Q: What surface does this minibinder cover on its target, a thioesterase domain-containing protein?

Target sequence: MIHLRKEVTPEYLNGLGKEFLPELLNVEIVSLEEGRLTGSMEISHFHMAPNGYLHAASIIALADTCCGYGTAAHLPEGALGFTTIELKSNHLSTQRDGKILCVSTAQHIGRTTQVWDAIVTSAETGKKIAMFRCTQMILWPKN

Starting binder: GNPNIEINPSEPGGDTPEEQLAFYEQILDGLEIRLADIENGVDEFESEAHRQEMIELHEDLIVAAKVKVAEAEADVAAWRAAQ

Predicted structure:
Amino acid sequence: MIHLRKEVTPEYLNGLGKEFLPELLNVEIVSLEEGRLTGSMEISHFHMAPNGYLHAASIIALADTCCGYGTAAHLPEGALGFTTIELKSNHLSTQRDGKILCVSTAQHIGRTTQVWDAIVTSAETGKKIAMFRCTQMILWPKN
Amino acid sequence: GNPNIEINPSEPGGDTPEEQLAFYEQILDGLEIRLADIENGVDEFESEAHRQEMIELHEDLIVAAKVKVAEAEADVAAWRAAQ
């Protein structure tokens, strides 16, 4: 049975993102529990597409980070890491300022694959912004 | 991207056609192992509908991975012929 790793906390995950894309994009991990992770993104001008709305890639970056950190928190012992082999994002609405939230949930935690969903919502209104899913391949030492 | 909190390995896929082939073979093998496990009742699911959903997802990914393996095999053959 693969469980949440004891050493992984929101503080630990936020530390991993320093000097990388999660920090640049204002991604903050808020909570973590077995099979579930919550993150947020404070919106700034640099998250926008030229049309004045959130760039789809900004929303995807939040969702992908929340799923990837979920996978990192549930890595089986002995694994080297993981790589995302497939993702899909359905964009349902948008927001120009304030904060967006992401809840990622494990749909499948296996020894060689994990599947995670993420729902992105407005922190202010609760409106659903995007639905996201990704499949992670767990990497193991050769032999 | 994909955070790695324990290990920071080189991403799979490598620089050579043979390394790329090995990468996609690993992906295909992992998908096939998980599908077999799900079908054999190794895992617990909230519902039969969720179990079927995971089966269908893995079947679709296996089809995609087989295409990638075939492309990588052709790339290796082309690279070897050019040597």

A: It lays two helices across a patch of strands and an adjoining loop. Every structure and binding outcome here is a computer prediction, not a laboratory measurement. Each swap alters the binder, and each design is compared with the parent, the best design so far.

Q: Would you expect Asp43Glu with Leu61Phe to help the binder engage the target?

A: No, it should greatly hinder engagement. In the parent, loop residue Asp43 grazes target His108, while Leu61, in the second helix, rests against target Glu86 and Thr135. The new design has no reliable pose. Phenylalanine may fit poorly there, but either swap could be responsible.

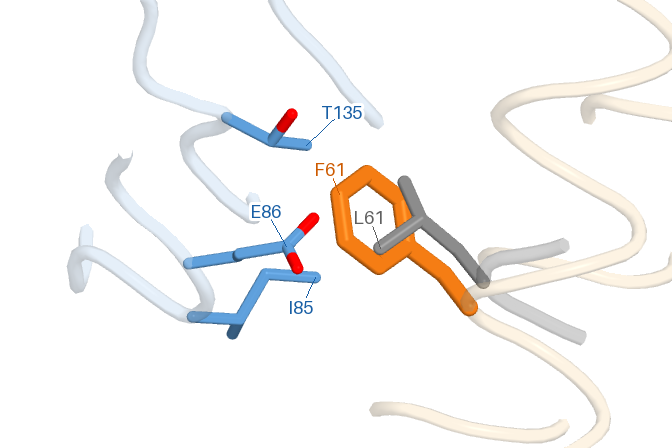
Leu61Phe near Ile85, Glu86 and Thr135, with the old side chain gray, the new one orange and target residues blue. Dashes in these pictures mark polar contacts in a single prediction; the discussion ignores those that don't recur across predictions.

Q: Give a verdict on Glu6Lys with Leu61Met: tighter, looser or the same predicted binding?

A: Much looser, with no dependable placement. Loop residue Glu6 has no lasting target contact, so suspicion falls on replacing branched Leu61 with flexible methionine, though that swap is not isolated.

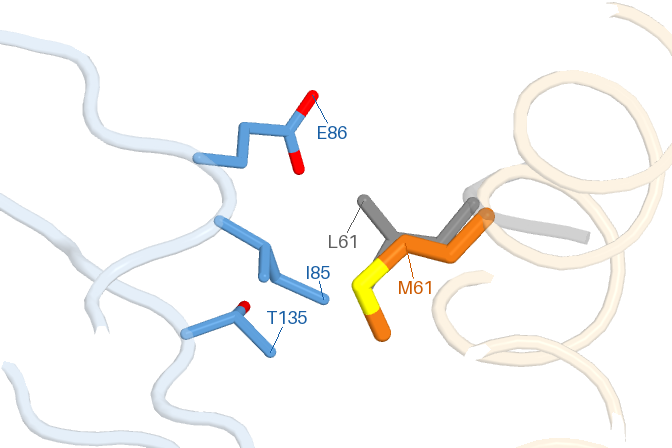
Leu61Met beside target Ile85, Glu86 and Thr135.

Q: Is the predicted effect of Glu11Asp on affinity positive, negative or null?

A: Essentially null. Glu11, in the loop before the first helix, only brushes target Thr83. Asp11 hydrogen-bonds to it through the binder's backbone, with no evident benefit. The parent stays.

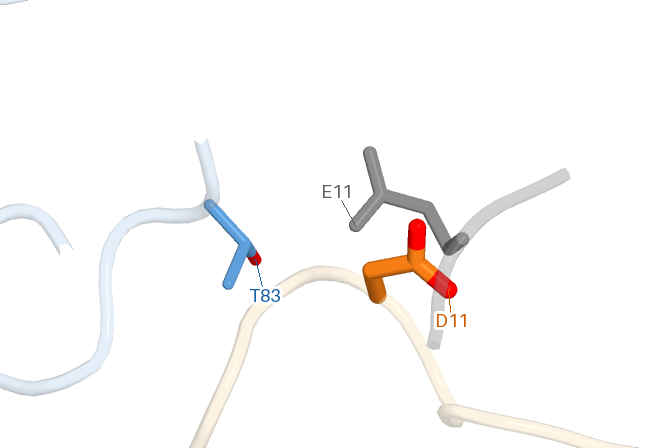
Glu11Asp near target Thr83, with the old binder laid onto the new pose.

Q: Does Leu61Glu hurt or help modelled binding?

A: It hurts badly, leaving no trustworthy pose, and here the swap acts alone. A nonpolar side chain against target Glu86 and Thr135 becomes an acid that may repel Glu86. Given the phenylalanine and methionine designs, leucine's shape may matter as well as its neutrality.

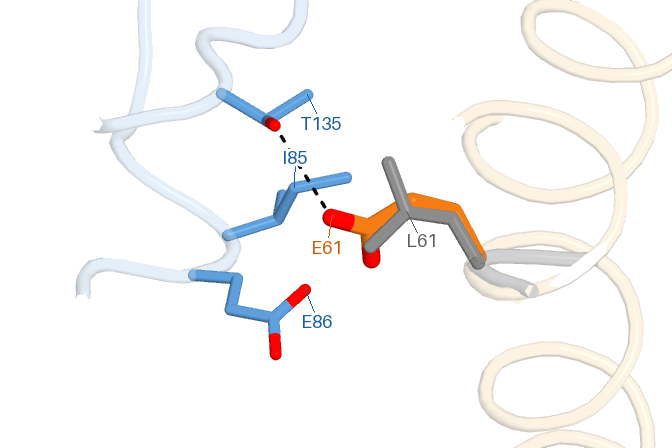
Leu61Glu with target Ile85, Glu86 and Thr135.

Q: Should Gly30Leu with Met54Gln improve engagement?

A: No, predicted engagement falls steeply and the pose becomes uncertain. In the parent's first helix, the Gly30 backbone hydrogen-bonds to target Thr112. In the second, Met54 nestles against target Gln107, His108 and Val115. Leucine could crowd the first spot, or polar glutamine could weaken packing at the second.

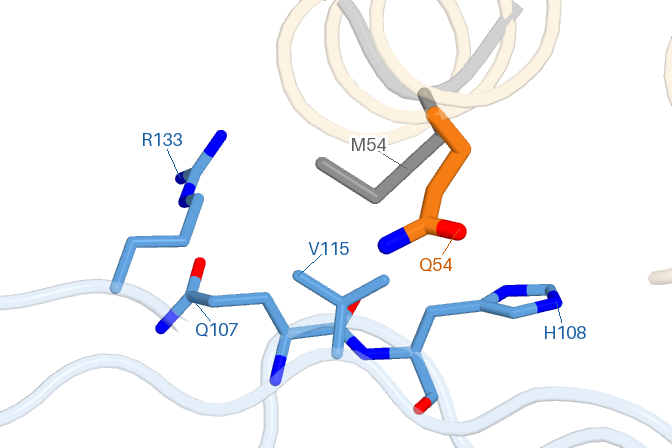
Met54Gln, laid onto the parent's pose, among target Gln107, His108, Val115 and Arg133.

Q: Is Gln26Leu with Glu53Tyr predicted to bind tighter, looser or the same?

A: Far looser, without a convincing pose. Gln26, in the first helix, hardly reaches target Leu139, whereas Glu53, in the second, forms a salt bridge with target Arg133. Uncharged tyrosine cannot replace that pairing, a plausible but unproven cause.

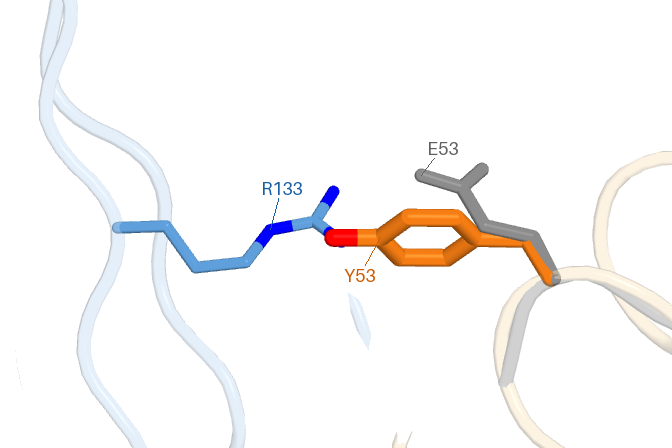
Glu53Tyr, laid onto the parent's pose, near target Arg133.

Q: What is the expected effect of Leu57Lys with Leu61Val on affinity?

A: Strongly negative, and no pose is credible. These second-helix leucines cover target Val115 and the Glu86 and Thr135 pair, respectively. Lysine brings positive charge near target Arg133, and shorter valine may leave a gap. Either could contribute.

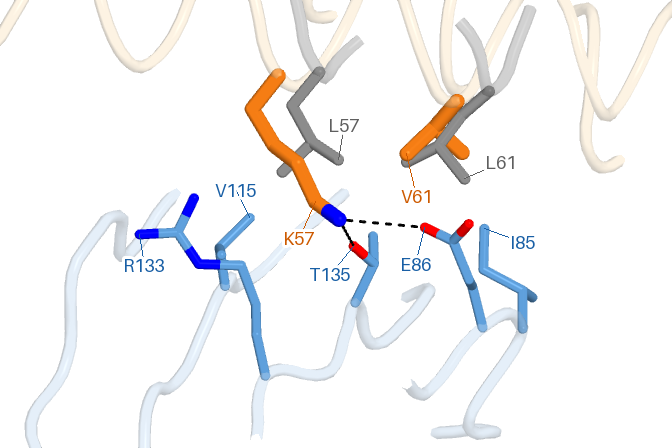
Leu57Lys and Leu61Val with target Ile85, Glu86, Val115, Arg133 and Thr135.

Q: Say whether Asn2Gly with Gly30His hurts or helps predicted binding.

A: It hurts severely, and the binder finds no well-defined position. Asn2, near the chain's start, has no regular target contact. Gly30 lies close enough to bond to target Thr112, so histidine, like leucine, may be too bulky. Neither replacement appears alone, however.

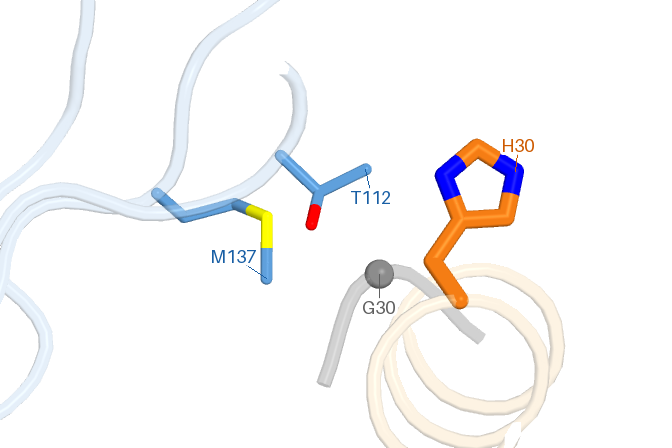
Gly30His beside target Thr112 and Met137.

Q: Would you expect Ile33Glu to help engagement?

A: Yes, it should help. Ile33, in the first helix, makes no persistent target contact. Glu33 forms a salt bridge with target Arg111 and leans on Thr112, apparently putting an idle position to use through complementary charge. This design becomes the parent.

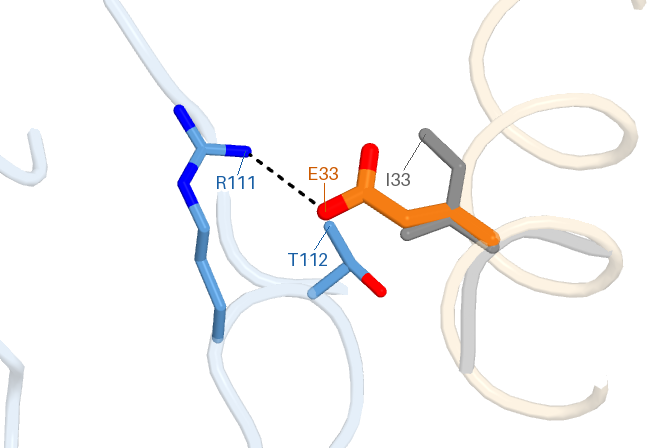
Ile33Glu with target Arg111 and Thr112.

Q: What is the predicted verdict on Glu6His with Gln20Met?

A: About the same binding. In this parent Glu6 skims target Ile85 and Glu86, and histidine does likewise. Position 20, in the first helix, stays off the interface with either side chain. Neither swap is kept.

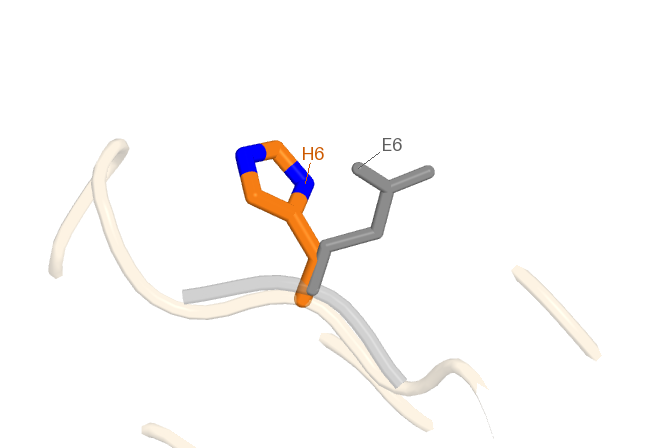
Glu6His, with no target residue near enough to draw.

Q: Is the computed effect of Arg34Glu with Leu57His positive, negative or null?

A: Positive, making this the new parent. Arg34, in the first helix, hydrogen-bonds to target His108 and lies against His108, Gly110 and Thr113. Glu34 keeps those contacts and adds hydrogen bonds to Thr112 and the backbone of target Arg111, Thr112 and Thr113. A carboxylate suits backbone NH groups, which may explain the fit. His57 still covers target Val115, but also touches Arg133 and hydrogen-bonds to Thr135.

The pose shifts too: binder Asp43 settles against target His108, while binder Ile7 and Asn8 release target Ile85, and binder Ser10 releases target Thr83. Neither swap can take sole credit.

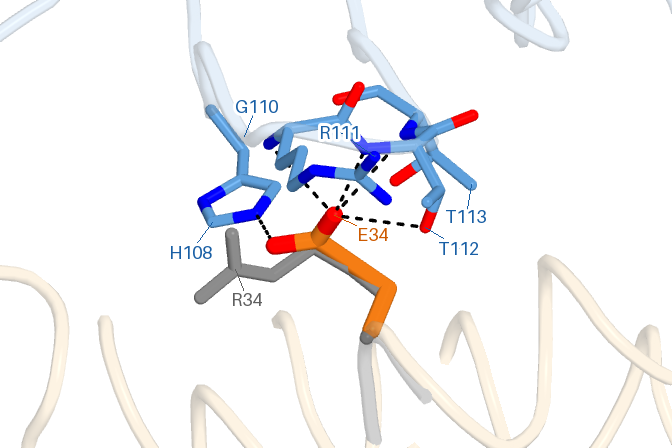
Arg34Glu beside target His108, Gly110, Arg111, Thr112 and Thr113.

Q: Does Pro3His with Asp43His hurt or help in the predictions?

A: It helps, and both swaps carry forward. Position 3 loses a faint contact with target Phe82, while His43 sits against target His108 as aspartate does. The pose moves again, restoring the contacts of binder Ile7, Asn8 and Ser10 but separating binder Phe45 from His108. The recovered loop contacts may matter, though the swapped residues' own contacts do not explain the gain.

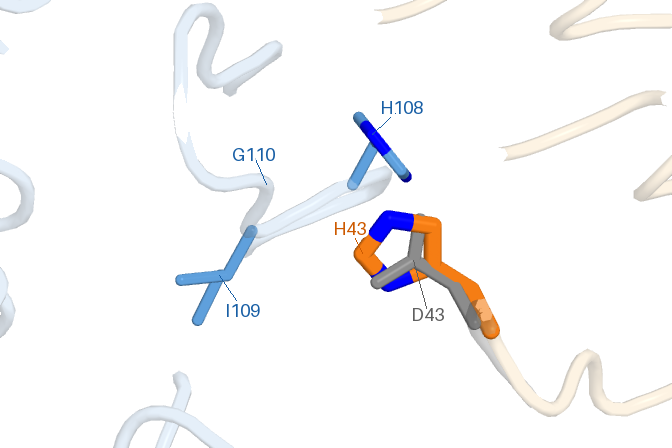
Asp43His near target His108, Ile109 and Gly110.

Q: Would Glu11Leu be expected to improve engagement?

A: No, predicted engagement seems unaffected. In this parent, Glu11 already hydrogen-bonds through its backbone to target Thr83. Leucine preserves that bond and adds side-chain contact with Thr83, apparently too peripheral to matter. The parent stays.

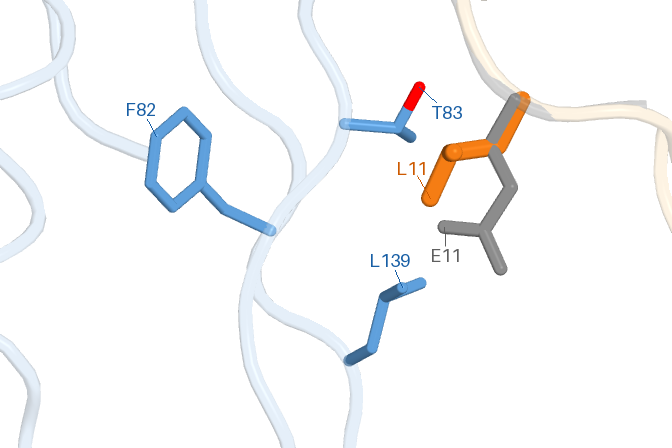
Glu11Leu near target Phe82, Thr83 and Leu139.

Q: Tighter, looser or the same predicted binding for Glu53Asp with His57Leu?

A: Much the same, so neither is kept. The shorter Asp53 still pairs with target Arg133. Leu57 covers target Val115 but gives up the hydrogen bond to Thr135. That bond looks dispensable, which suggests, without proving it, that Glu34 supplies most of the gain from Arg34Glu with Leu57His.

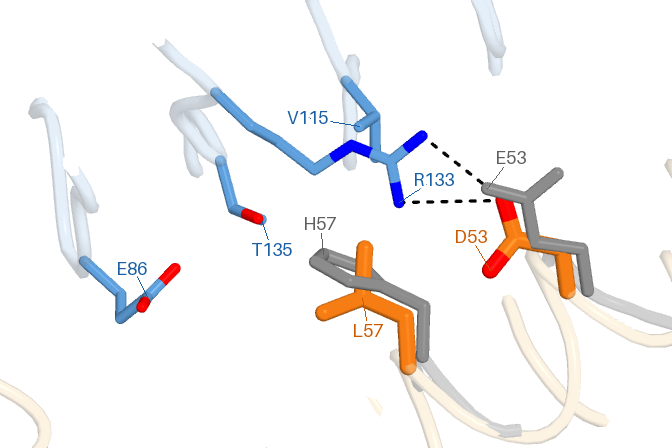
His57Leu and Glu53Asp with target Glu86, Val115, Arg133 and Thr135.

Q: How do Glu11Ile and Gln26Ile together affect predicted affinity?

A: The effect is about null, and the parent stands. Like leucine, Ile11 retains the backbone bond and rests on target Thr83, while Ile26 loses a marginal contact with target Leu139. A bond made by the backbone may be why position 11 accepts such different side chains.

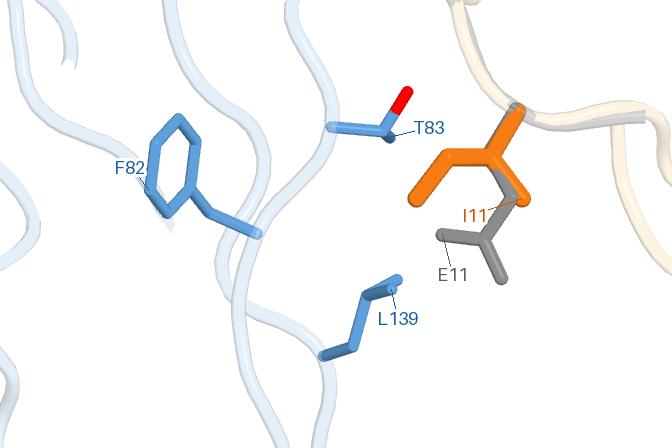
Glu11Ile near target Phe82, Thr83 and Leu139.

Q: Say whether Leu31Asp with Glu53Asp hurts or helps modelled binding.

A: It hurts. Leu31, in the first helix, sits on target Ile85 and Met137, whereas Asp31 only grazes them and Thr113. The binder's early loop rearranges: Ile7, Asn8 and Ser10 lose their hold on target Ile85 and Thr83, Ile7 moves to target Leu16 and Tyr69, and binder Pro9 meets target Phe82. Asp53 keeps its salt bridge and is tolerated alongside His57Leu, so a short acid facing a hydrophobic patch is the likelier cause.

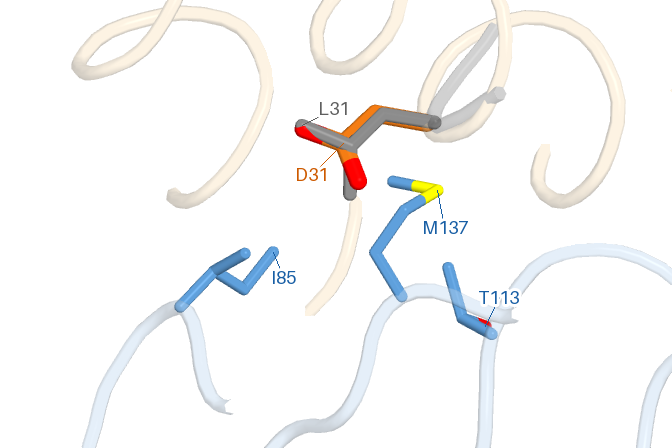
Leu31Asp with target Ile85, Thr113 and Met137.

Q: Which design is best overall?

A: The one carrying Pro3His, Ile33Glu, Arg34Glu, Asp43His and Leu57His. It is predicted to bind far better than the starting binder, with a confidently modelled interface.

Final binder: GNHNIEINPSEPGGDTPEEQLAFYEQILDGLEEELADIENGVHEFESEAHRQEMIEHHEDLIVAAKVKVAEAEADVAAWRAAQ

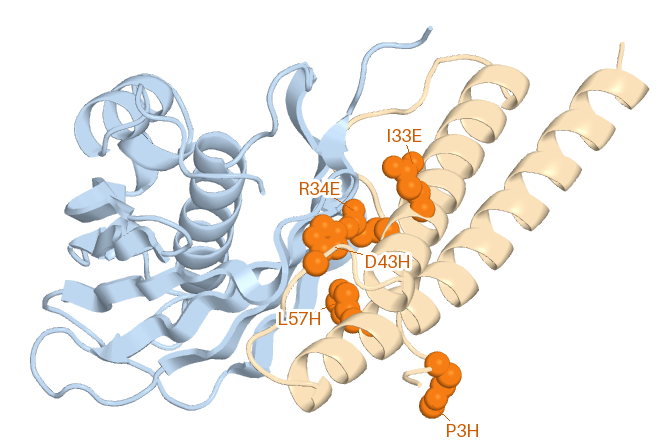
The whole final complex, with the target pale blue, the binder pale orange and side chains that differ from the start as orange spheres.

Q: What does this target want from a binder?

A: The predictions favor nonpolar packing bordered by well-placed acids. Binder Ile27 and Leu31 cover target Ile85 and Met137, Met54 meets target Gln107, His108 and Val115, and Leu61 fits against target Glu86 and Thr135. Glutamates at binder positions 33 and 34 engage the target loop around Arg111 and Thr112, beside a compact Gly30, while an acid at 53 pairs with target Arg133.

Binder position 57 takes leucine or histidine over target Val115, and binder His50 and His58 hydrogen-bond to target Gln107 and Thr113. Binder residues 7 to 11 follow the target strand from Thr83 to Ile85, with little side-chain preference at 11.

The clearest thing to avoid is glutamate at 61. On the weaker evidence of paired swaps, the predictions also disfavor other replacements for Leu61, bulk at 30, aspartate at 31, glutamine at 54, lysine at 57 and losing the negative charge at 53.